Working through substitutions in a nanobody against the bacterial protein CbiX

Target, cobalamin biosynthesis protein CbiX (possibly one domain of it): MDVRRFLKGMDKNQNAAVLIVGHGSTVNPDSSAPTWIHAREIQGRKIFGDVRCAFWKEEPSLRDARFFFDDKTIRKVFVVPNFISEGYFTQAVIPRELELKGPVTTRANGQISNQWATTRL
Starting binder, a nanobody of 117 residues: QVQLVESGGGLVQAGGSLRLSCAASGIDIEDFDMAWYRQDPGKQRALVARINSEGNTYYDDSVKGRFTISRDNAKNTVHLQMNSLKPEDTAVYYCNAYDRGEARYYWGQGTQVTVSS

Predicted structure:
């Protein structure tokens, strides 16, 4: 994942959030550290209103991630897979766990409505 | 150093109640999203309830109507009121804090809840 390329040319949008998705590991807690480094780098640029990580094998879990963005000012969530070439994970697991129904998914949770879209880096 | 310390766990009969507390130090929780997770034996921690800095809450379907998360920013504490407890609620419960400004999670060490049938 190249954070510089992801951020190139992006304007501030405090109504947008980023969810970086990694695999994680049940046996090596350091496996998620690179993904968190990317998240902190993105947050430090002050472009987005919220930047979070989720993992298949670690906490915070991808299984819970569809509930992370409960701020009514967040209108759009960019889902960013942190994999070079994980076709099955990106194509099947992430959409299943986030309940994505195509390239853009509109989600409502109480009084909160936002759009979720997967973006590659 | 940030520290989250859970208390209030224990052994309770089914149908009973417990109130979990999480005392935070090294942070001001006013600006944090706070949560309770649970860990079943042999499983990863799962989100039970969350309360953001504005007071908006989320609950897992298995606990809706029975559990209430609340925050007391003046005392720097978060609580989980657990009513109508079931044996299935038996787990280690962890306090969690998320700092949006630094994109950083913090975890407590956990408190055991055991619900006997």
């Amino acid at each position: 994942m190249d954070v510089r390329r992801f951020l190139k040319g992006m304007d501030k949008n405090q109504n947008a959030a980023v969810l970086i998705v990694g695999h994680g590991s049940t046996v090596n807690p350091d496996s998620s550290a690179p993904t968190w480094i990317h998240a902190r780098e993105i947050q430090g640029r002050k472009i987005f209103g919220d930047v979070r990580c989720a993992f298949w094998k670690e906490e915070p879990s991808l299984r819970d991630a569809r509930f992370f963005f409960d701020d009514k000012t967040i209108r759009k969530v960019f889902v960013v897979p942190n994999f070079i070439s994980e076709g099955y994970f990106t194509q099947a697991v992430i959409p299943r766990e986030l309940e994505l129904k195509g390239p853009v998914t509109t989600r409502a949770n109480g009084q909160i409505s936002n759009q979720w879209a997967t973006t590659r880096l | 150093q940030v520290q989250l310390v859970e208390s209030g766990g224990g052994l309770v009969q089914a149908g009973g109640s417990l109130r979990l507390s999480c005392a935070a130090s090294g942070i001001d929780i006013e600006d944090f999203d706070m949560a309770w997770y649970r860990q079943d034996p042999g499983k990863q921690r799962a989100l039970v309830a969350r309360i953001n800095s504005e007071g908006n809450t989320y609950y897992d379907d298995s606990v809706k109507g029975r559990f209430t998360i609340s925050r007391d920013n003046a005392k720097n504490t978060v609580h989980l009121q657990m009513n109508s407890l079931k044996p299935e609620d038996t787990a280690v419960y962890y306090c969690n804090a998320y700092d949006r400004g630094e994109a950083r999670y913090y975890w407590g060490q956990g408190t055991q809840v055991t619900v006997s049938s």

Residues are numbered sequentially along each chain as shown, not by an antibody scheme. Every complex here was modelled, and every verdict on binding comes from scoring those models, not from an experiment. Whether any of these designs really binds is unknown.

The site on the target mixes charge and grease. Asp50, Arg52, Asp70 and Asp71 supply the charges, while Trp36, Pro60, Phe67 and Phe68 offer greasy surface. In the starting model, the binder's CDR1 placed Asp33 in a salt bridge with the target's Arg52. CDR2 lay near Phe67, Phe68 and Asp70, and CDR3 ran past Trp36, Gln43 and Asp50. The framework residues Gln44, Arg45, Leu47 and Trp107 touched the stretch from Lys57 to Asp64. Each variant below was built on the best design so far and compared with it.

The first variant combined p.Asn52Lys in CDR2 with p.Tyr98Asp in CDR3. Binding after the two substitutions was predicted to be much worse than that of the best design so far, so neither was kept. Asn52 had packed against the target's Asp70 and hydrogen-bonded to it, while Tyr98 had packed on Trp36 and Arg52 and hydrogen-bonded to the backbone of Val51. The model gave no trustworthy docking for the variant, so its new contacts can't be read, nor the blame divided.

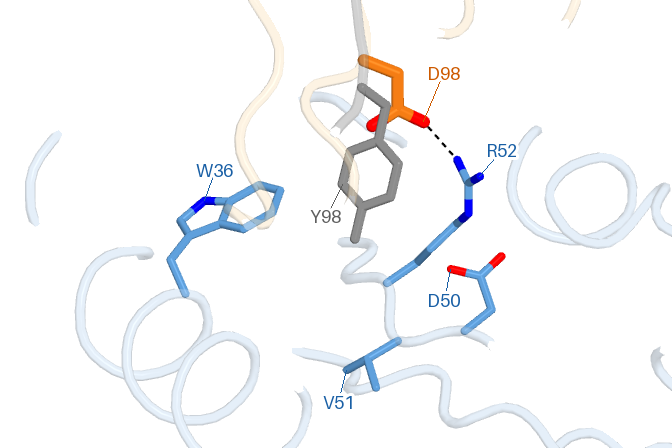
Close-up of p.Tyr98Asp with target residues Trp36, Asp50, Val51 and Arg52; the old side chain is gray, the new one orange and the target blue. The close-ups each come from a single predicted structure, whose polar contacts are dashed; some don't hold up in repeat predictions, and the text doesn't count them.

Next came p.Tyr98Asp with p.Tyr105Asp, both in CDR3, again built from the starting design. Toward the target, this variant was much the weaker binder by prediction, and it was dropped. Tyr98 had the contacts just described, and Tyr105 had packed on the target's Trp36 and Pro60. Two small acids probably replace that aromatic packing poorly, but the docking was again unreliable and the pair can't be separated.

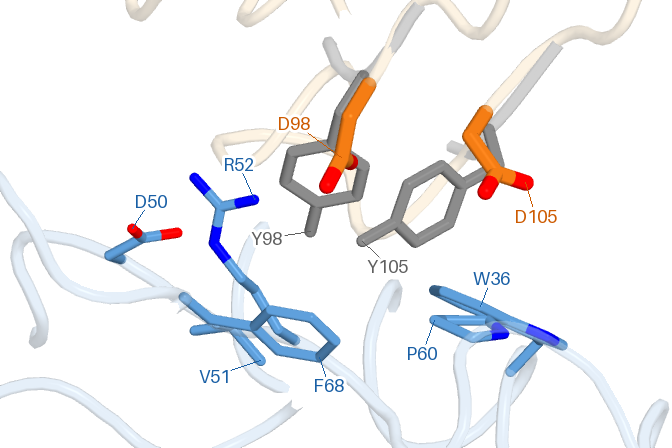
Close-up of p.Tyr98Asp and p.Tyr105Asp, laid onto the earlier design's pose, with target residues Trp36, Asp50, Val51, Arg52, Pro60 and Phe68.

The third variant paired p.Arg50Thr in CDR2 with p.Arg100Ser in CDR3. The short version: likely much worse binding, and the best design so far stayed as it was. Arg50 had formed a salt bridge with the target's Asp70 and packed on Phe68; Arg100 had formed salt bridges with Asp50 and Asp71. Both replacements are uncharged, so losing those attractions may explain the drop, though no dependable pose came back to show it.

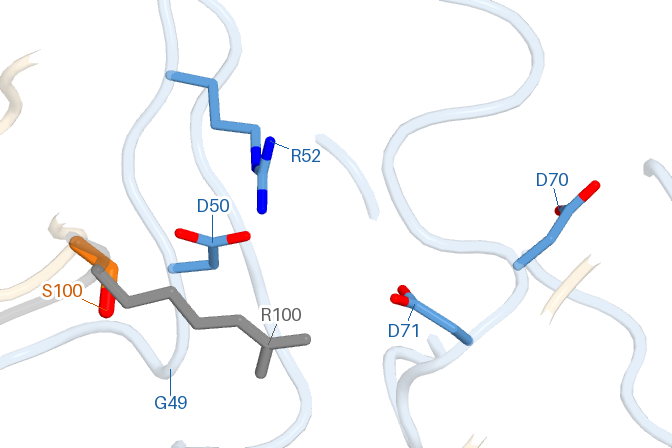
Close-up of p.Arg100Ser with target residues Gly49, Asp50, Arg52, Asp70 and Asp71.

Then a single substitution, p.Tyr58Gln, at the end of CDR2. Binding was predicted to be better than that of the best design so far, so Gln58 was carried forward. Tyr58 had only packed on the target's Phe67. Gln58 kept that packing and added a hydrogen bond to Asn109, which a polar side chain can plausibly do next to a polar neighbor. Leu47 and Arg50 also gained packing on Phe67, while Ala103 lost its packing on Gln43.

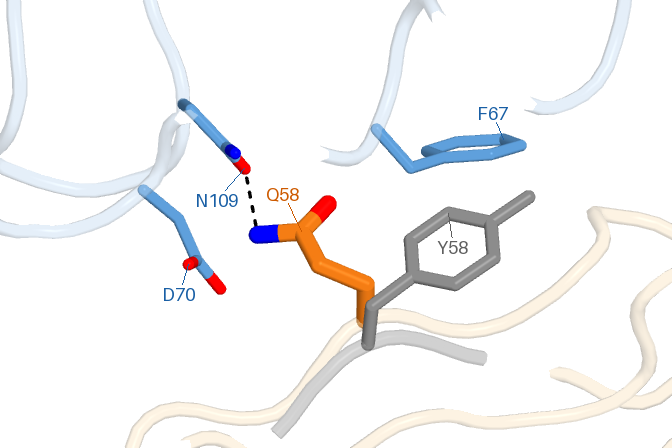
Close-up of p.Tyr58Gln with target residues Phe67, Asp70 and Asn109.

With Gln58 in place, p.Asp33Ser was tried in CDR1. Toward the target, the variant was predicted to be much the weaker binder, and Asp33 stayed. Asp33 had held a salt bridge with the target's Arg52, despite sitting close to the like-charged Asp50. Serine carries no charge and can't replace that salt bridge, which is a likely reason for the loss. The variant's own docking was too uncertain to read.

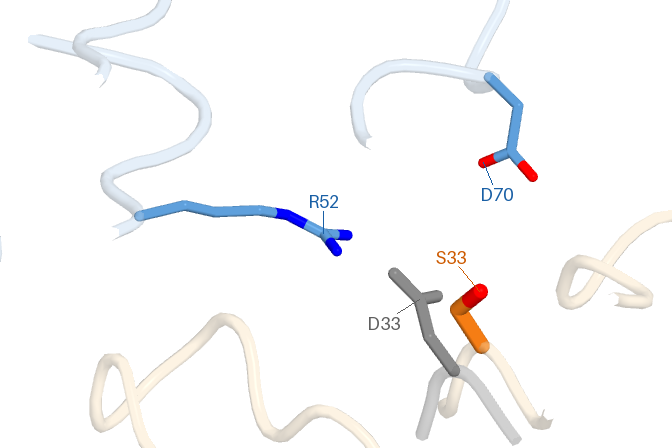
Close-up of p.Asp33Ser with target residues Arg52 and Asp70.

The next substitution was p.Arg100Lys in CDR3. The short version: likely no change in binding, so Arg100 was retained. Lys100 kept the backbone hydrogen bond to the target's Gln43, the packing on Asp50 and the salt bridge with Asp71, but lost the one with Asp50. Elsewhere, Asn56 lost its hydrogen bond to the backbone of Asp70. Keeping a positive charge beside these acids was probably enough.

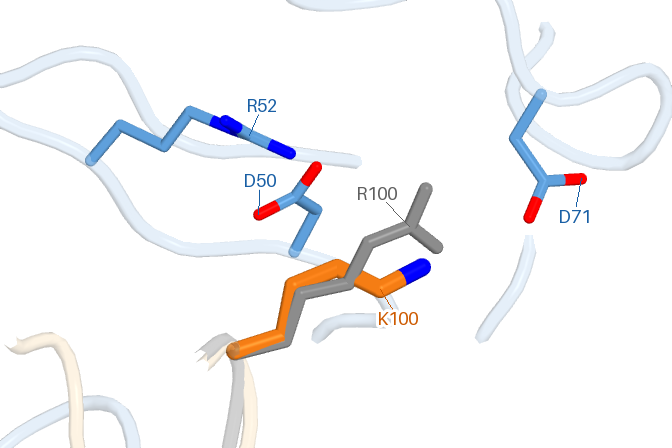
Close-up of p.Arg100Lys with target residues Asp50, Arg52 and Asp71.

Another CDR3 variant joined p.Tyr98Lys to p.Gly101Asn. Binding was predicted to be much worse than that of the best design so far, and both substitutions were discarded. Tyr98 had been packing on the target's Trp36 and Arg52, whereas Gly101 had only grazed Gln43. A positive lysine near Arg52 looks like a poor swap for an aromatic ring, but the pair was tested together and gave no reliable pose.

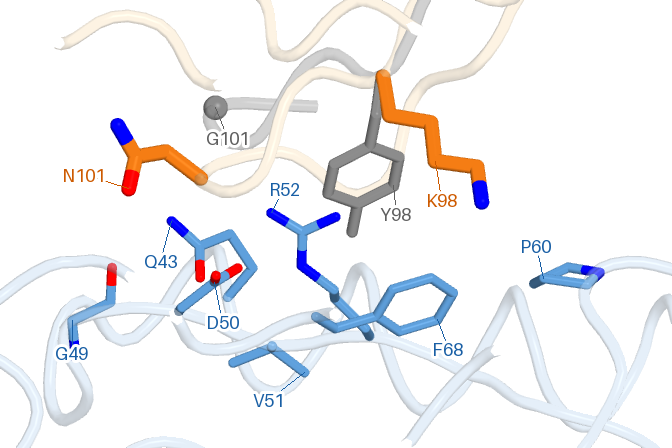
Close-up of p.Tyr98Lys and p.Gly101Asn, laid onto the earlier design's pose, with target residues Gln43, Gly49, Asp50, Val51, Arg52, Pro60 and Phe68.

Now p.Asp33Trp in CDR1 together with p.Arg50Lys in CDR2. Toward the target, this variant was predicted to be much the weaker binder and was not kept. Trp33 gives up the negative charge that had paired with the target's Arg52, while Lys50 keeps the positive charge that had paired with Asp70. That makes position 33 the more obvious suspect, but without a dependable pose or separate variants it remains a suspicion.

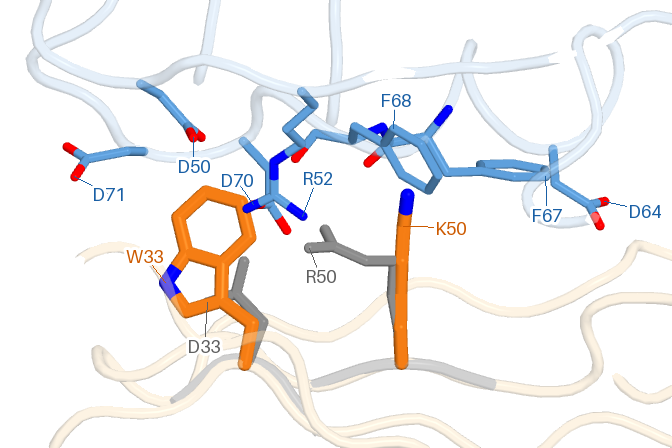
Close-up of p.Arg50Lys and p.Asp33Trp, laid onto the earlier design's pose, with target residues Asp50, Arg52, Asp64, Phe67, Phe68, Asp70 and Asp71.

Following that, p.Gln58Thr in CDR2 was combined with p.Arg100Asp in CDR3. The short version: likely much worse binding, so Gln58 and Arg100 stayed. The modelled binder settled in a different pose, with Thr58 packing on the target's Glu59 and Asp100 only grazing Arg96. Reversing the charge at position 100, where Arg100 had faced Asp50 and Asp71, may have pushed the binder away, but the contribution of Thr58 is unknown.

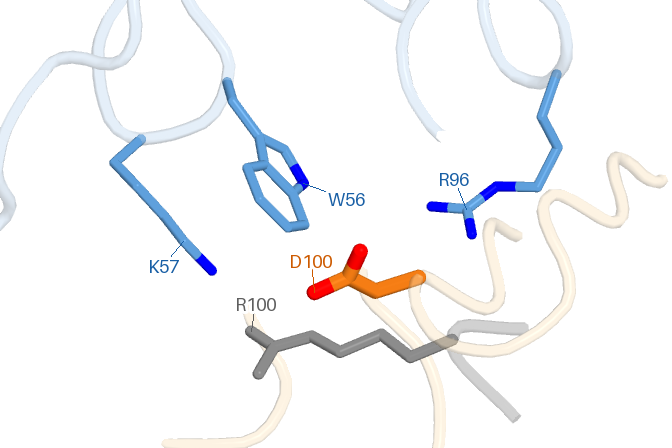
Close-up of p.Arg100Asp, with the old binder laid onto the new pose, and target residues Trp56, Lys57 and Arg96.

A small substitution in CDR3 followed, p.Gly101Ser. Binding was predicted to be on par with that of the best design so far, and Gly101 was left in place. The glycine had made only marginal contact with the target's Gln43, and so did the serine. With so little contact before or after, the flat result is unsurprising.

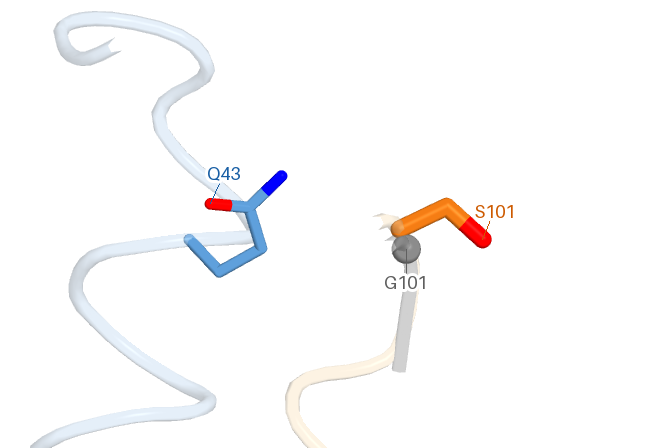
Close-up of p.Gly101Ser with target residue Gln43.

The next variant carried p.Asp33Ser in CDR1 and p.Arg100Phe in CDR3. Toward the target, it was predicted to be much the weaker binder, so the best design so far was unchanged. These substitutions remove both the negative charge facing the target's Arg52 and the positive charge facing Asp50 and Asp71. Asp33Ser had already scored badly alone, so this result can't say how much Phe100 added. No trustworthy pose emerged.

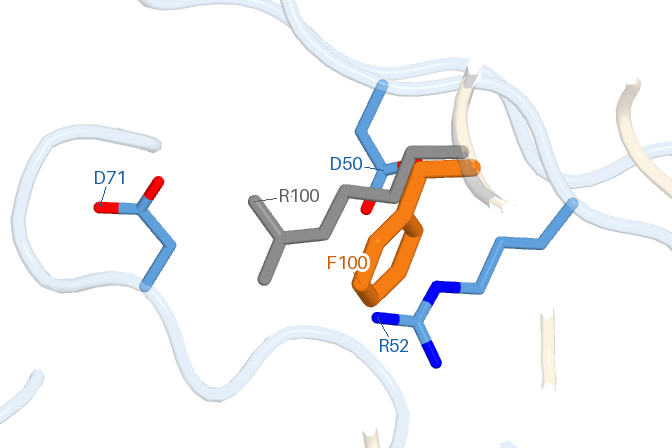
Close-up of p.Arg100Phe with target residues Asp50, Arg52 and Asp71.

Then p.Asp33Gly in CDR1 was paired with p.Tyr98Thr in CDR3. The short version: likely much worse binding, and neither was adopted. Gly33 has no side chain to pair with the target's Arg52, and Thr98 has no ring to lay against Trp36. Either loss could matter, but the two came together and the docking was too uncertain to reveal which did.

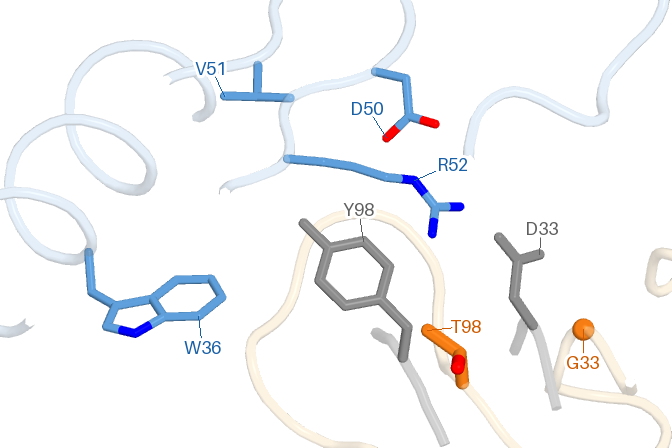
Close-up of p.Tyr98Thr and p.Asp33Gly with target residues Trp36, Asp50, Val51 and Arg52.

Position 100 in CDR3 came up again, alone this time, as p.Arg100Pro. Binding was predicted to be much worse than that of the best design so far, so Arg100 stayed. Pro100 kept the backbone hydrogen bond to the target's Gln43 but lost the salt bridges with Asp50 and Asp71 and the packing on Asp50. Asn52 also lost its hydrogen bond to the backbone of Asp70. The missing positive charge is the likeliest cause.

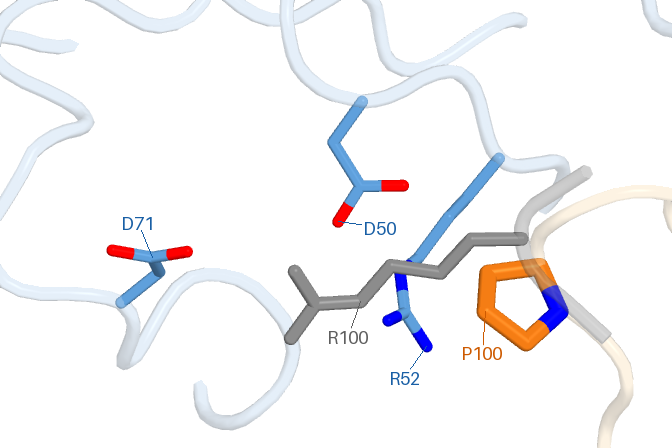
Close-up of p.Arg100Pro with target residues Asp50, Arg52 and Asp71.

Next, p.Glu54Asp in CDR2 with p.Gly101Asp in CDR3. Toward the target, the variant was predicted to be neither stronger nor weaker, and it was not carried forward. Asp54 stayed close to the target's Asp71, an acid near an acid just as Glu54 had been, and Asp101 merely grazed Gln43. Ala103 gained a backbone hydrogen bond to Arg40, with no visible benefit in the ranking.

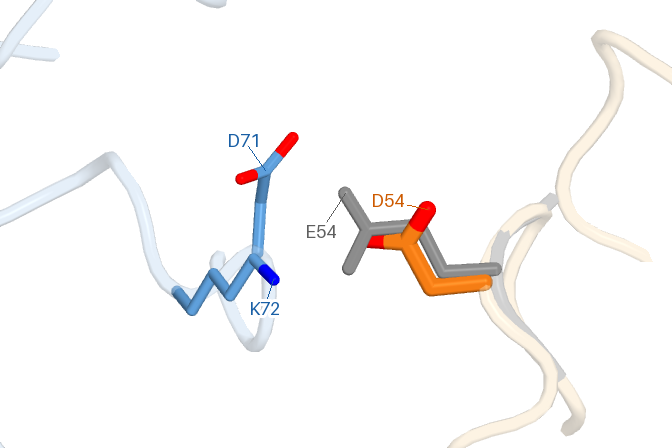
Close-up of p.Glu54Asp with target residues Asp71 and Lys72.

A gentler change at position 98 of CDR3 was p.Tyr98Phe. The short version: likely no change in binding, so Tyr98 remained. Phe98 still packed on the target's Trp36 and Arg52 but lost the hydrogen bond to the backbone of Val51. That suggests the aromatic ring counts for more here than the hydroxyl.

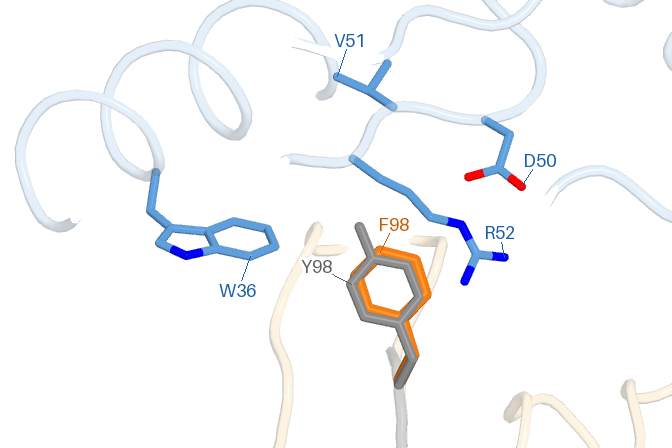
Close-up of p.Tyr98Phe with target residues Trp36, Asp50, Val51 and Arg52.

The following variant had p.Asn52Ser in CDR2 and p.Glu102Pro in CDR3. Binding was predicted to be much worse than that of the best design so far, and both were rejected. Asn52 had packed on the target's Asp70 and hydrogen-bonded to its side chain and backbone; Glu102 had made only slight contact with Arg40. Serine is shorter than asparagine and may not reach as well, but proline could equally have disturbed the loop, and no reliable pose settles it.

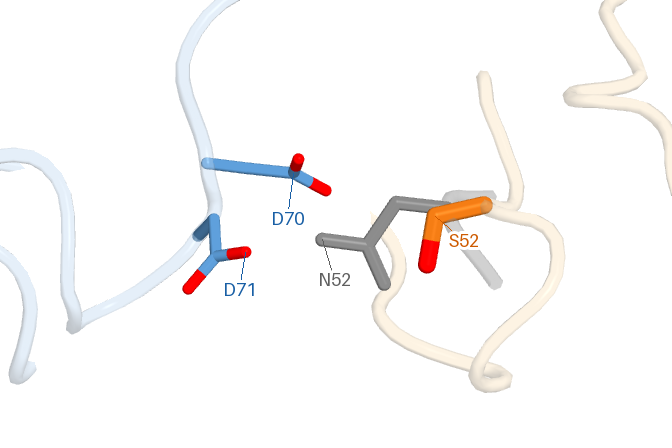
Close-up of p.Asn52Ser with target residues Asp70 and Asp71.

Position 105 in CDR3 was then tested alone with p.Tyr105Glu. Toward the target, the variant was predicted to be neither stronger nor weaker, so Tyr105 stayed for the time being. Glu105 still packed on the target's Trp36 and Pro60. Around it, Gln44 gained a hydrogen bond to the backbone of Trp56 and Ala103 packed on Gln43 again, while Arg45 lost its salt bridge with Glu59. Those gains and losses may roughly cancel.

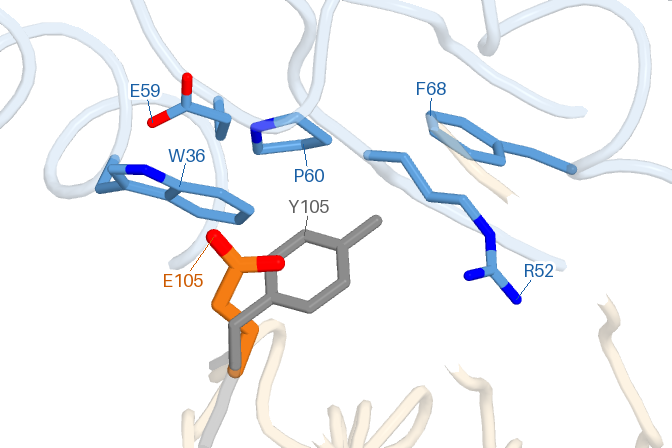
Close-up of p.Tyr105Glu with target residues Trp36, Arg52, Glu59, Pro60 and Phe68.

Another pair was p.Arg50Ser in CDR2 with p.Tyr105Leu in CDR3. The short version: likely better binding, and both substitutions were carried forward. Leu105 kept the packing on the target's Trp36 and Pro60, where a greasy side chain fits naturally. Ser50 gave up Arg50's salt bridge with Asp70 and its packing on Phe67 and Phe68, leaving only a light touch on Asp70. Gln44 gained hydrogen bonds to Arg63 and the backbone of Trp56. This variant alone can't say which substitution helped.

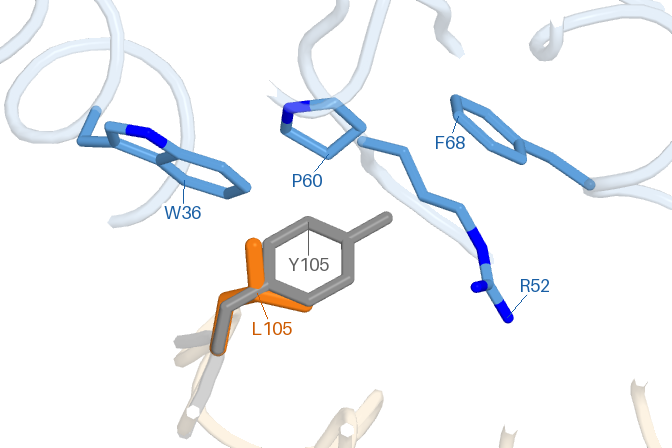
Close-up of p.Tyr105Leu with target residues Trp36, Arg52, Pro60 and Phe68.

The reverse substitution, p.Ser50Arg, was then made with Leu105 kept. Binding was predicted to be on par with that of the best design so far, so Ser50 stayed. Arg50 recovered its salt bridge with the target's Asp70 and its packing on Phe67 and Phe68, but also sat near the like-charged Arg52. Gln44 lost its hydrogen bond to Arg63, and Asn52 lost one to the backbone of Asp70. Since Leu105 did about as well with either residue at position 50, the previous gain probably came mostly from Leu105.

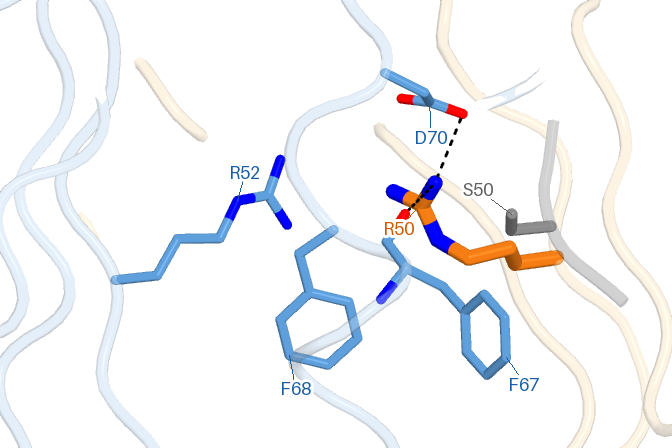
Close-up of p.Ser50Arg with target residues Arg52, Phe67, Phe68 and Asp70.

The best design overall was therefore the one carrying p.Tyr58Gln, p.Arg50Ser and p.Tyr105Leu. It was predicted to bind much better than the starting nanobody, though confidence in its modelled interface is only moderate.

Final binder: QVQLVESGGGLVQAGGSLRLSCAASGIDIEDFDMAWYRQDPGKQRALVASINSEGNTQYDDSVKGRFTISRDNAKNTVHLQMNSLKPEDTAVYYCNAYDRGEARLYWGQGTQVTVSS

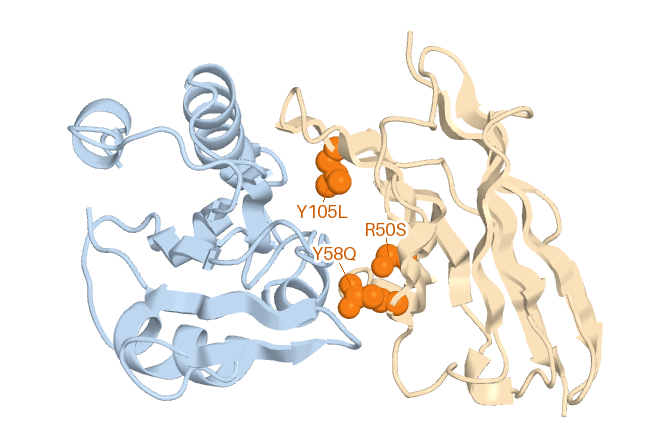
The whole final complex, with the target in pale blue, the binder in pale orange, and the side chains that differ from the start as orange spheres.

As for what this target wants from a binder, the predictions favor matching its charges first. Position 33 should stay acidic to face the target's Arg52: serine alone was predicted to be much worse, and glycine and tryptophan fared no better in combinations. Position 100 should stay positive to face Asp50 and Asp71. Lysine matched arginine, proline alone failed, and serine, aspartate and phenylalanine all appeared in poor pairs.

Position 98 favors an aromatic ring against Trp36 and Arg52. Phenylalanine did as well as tyrosine, while aspartate, lysine and threonine appeared only in variants that ranked much worse, always with a second substitution. Position 105 favors a greasy side chain against Trp36 and Pro60, with leucine the best supported; glutamate was tolerated, and aspartate was seen only in a failed pair. At position 58, glutamine is favored for packing on Phe67 while bonding to Asn109; threonine was tested only alongside a charge reversal.

Asn52 is worth keeping for its contacts with Asp70, but with less certainty, because both of its replacements came with other changes. Position 50 looks forgiving, since serine and arginine ranked alike once Leu105 was present. Position 101 offers little to work with: serine made no difference, and neither did aspartate alongside Asp54. The main things to avoid are losing the charge at 33 or 100, and giving up the ring at 98.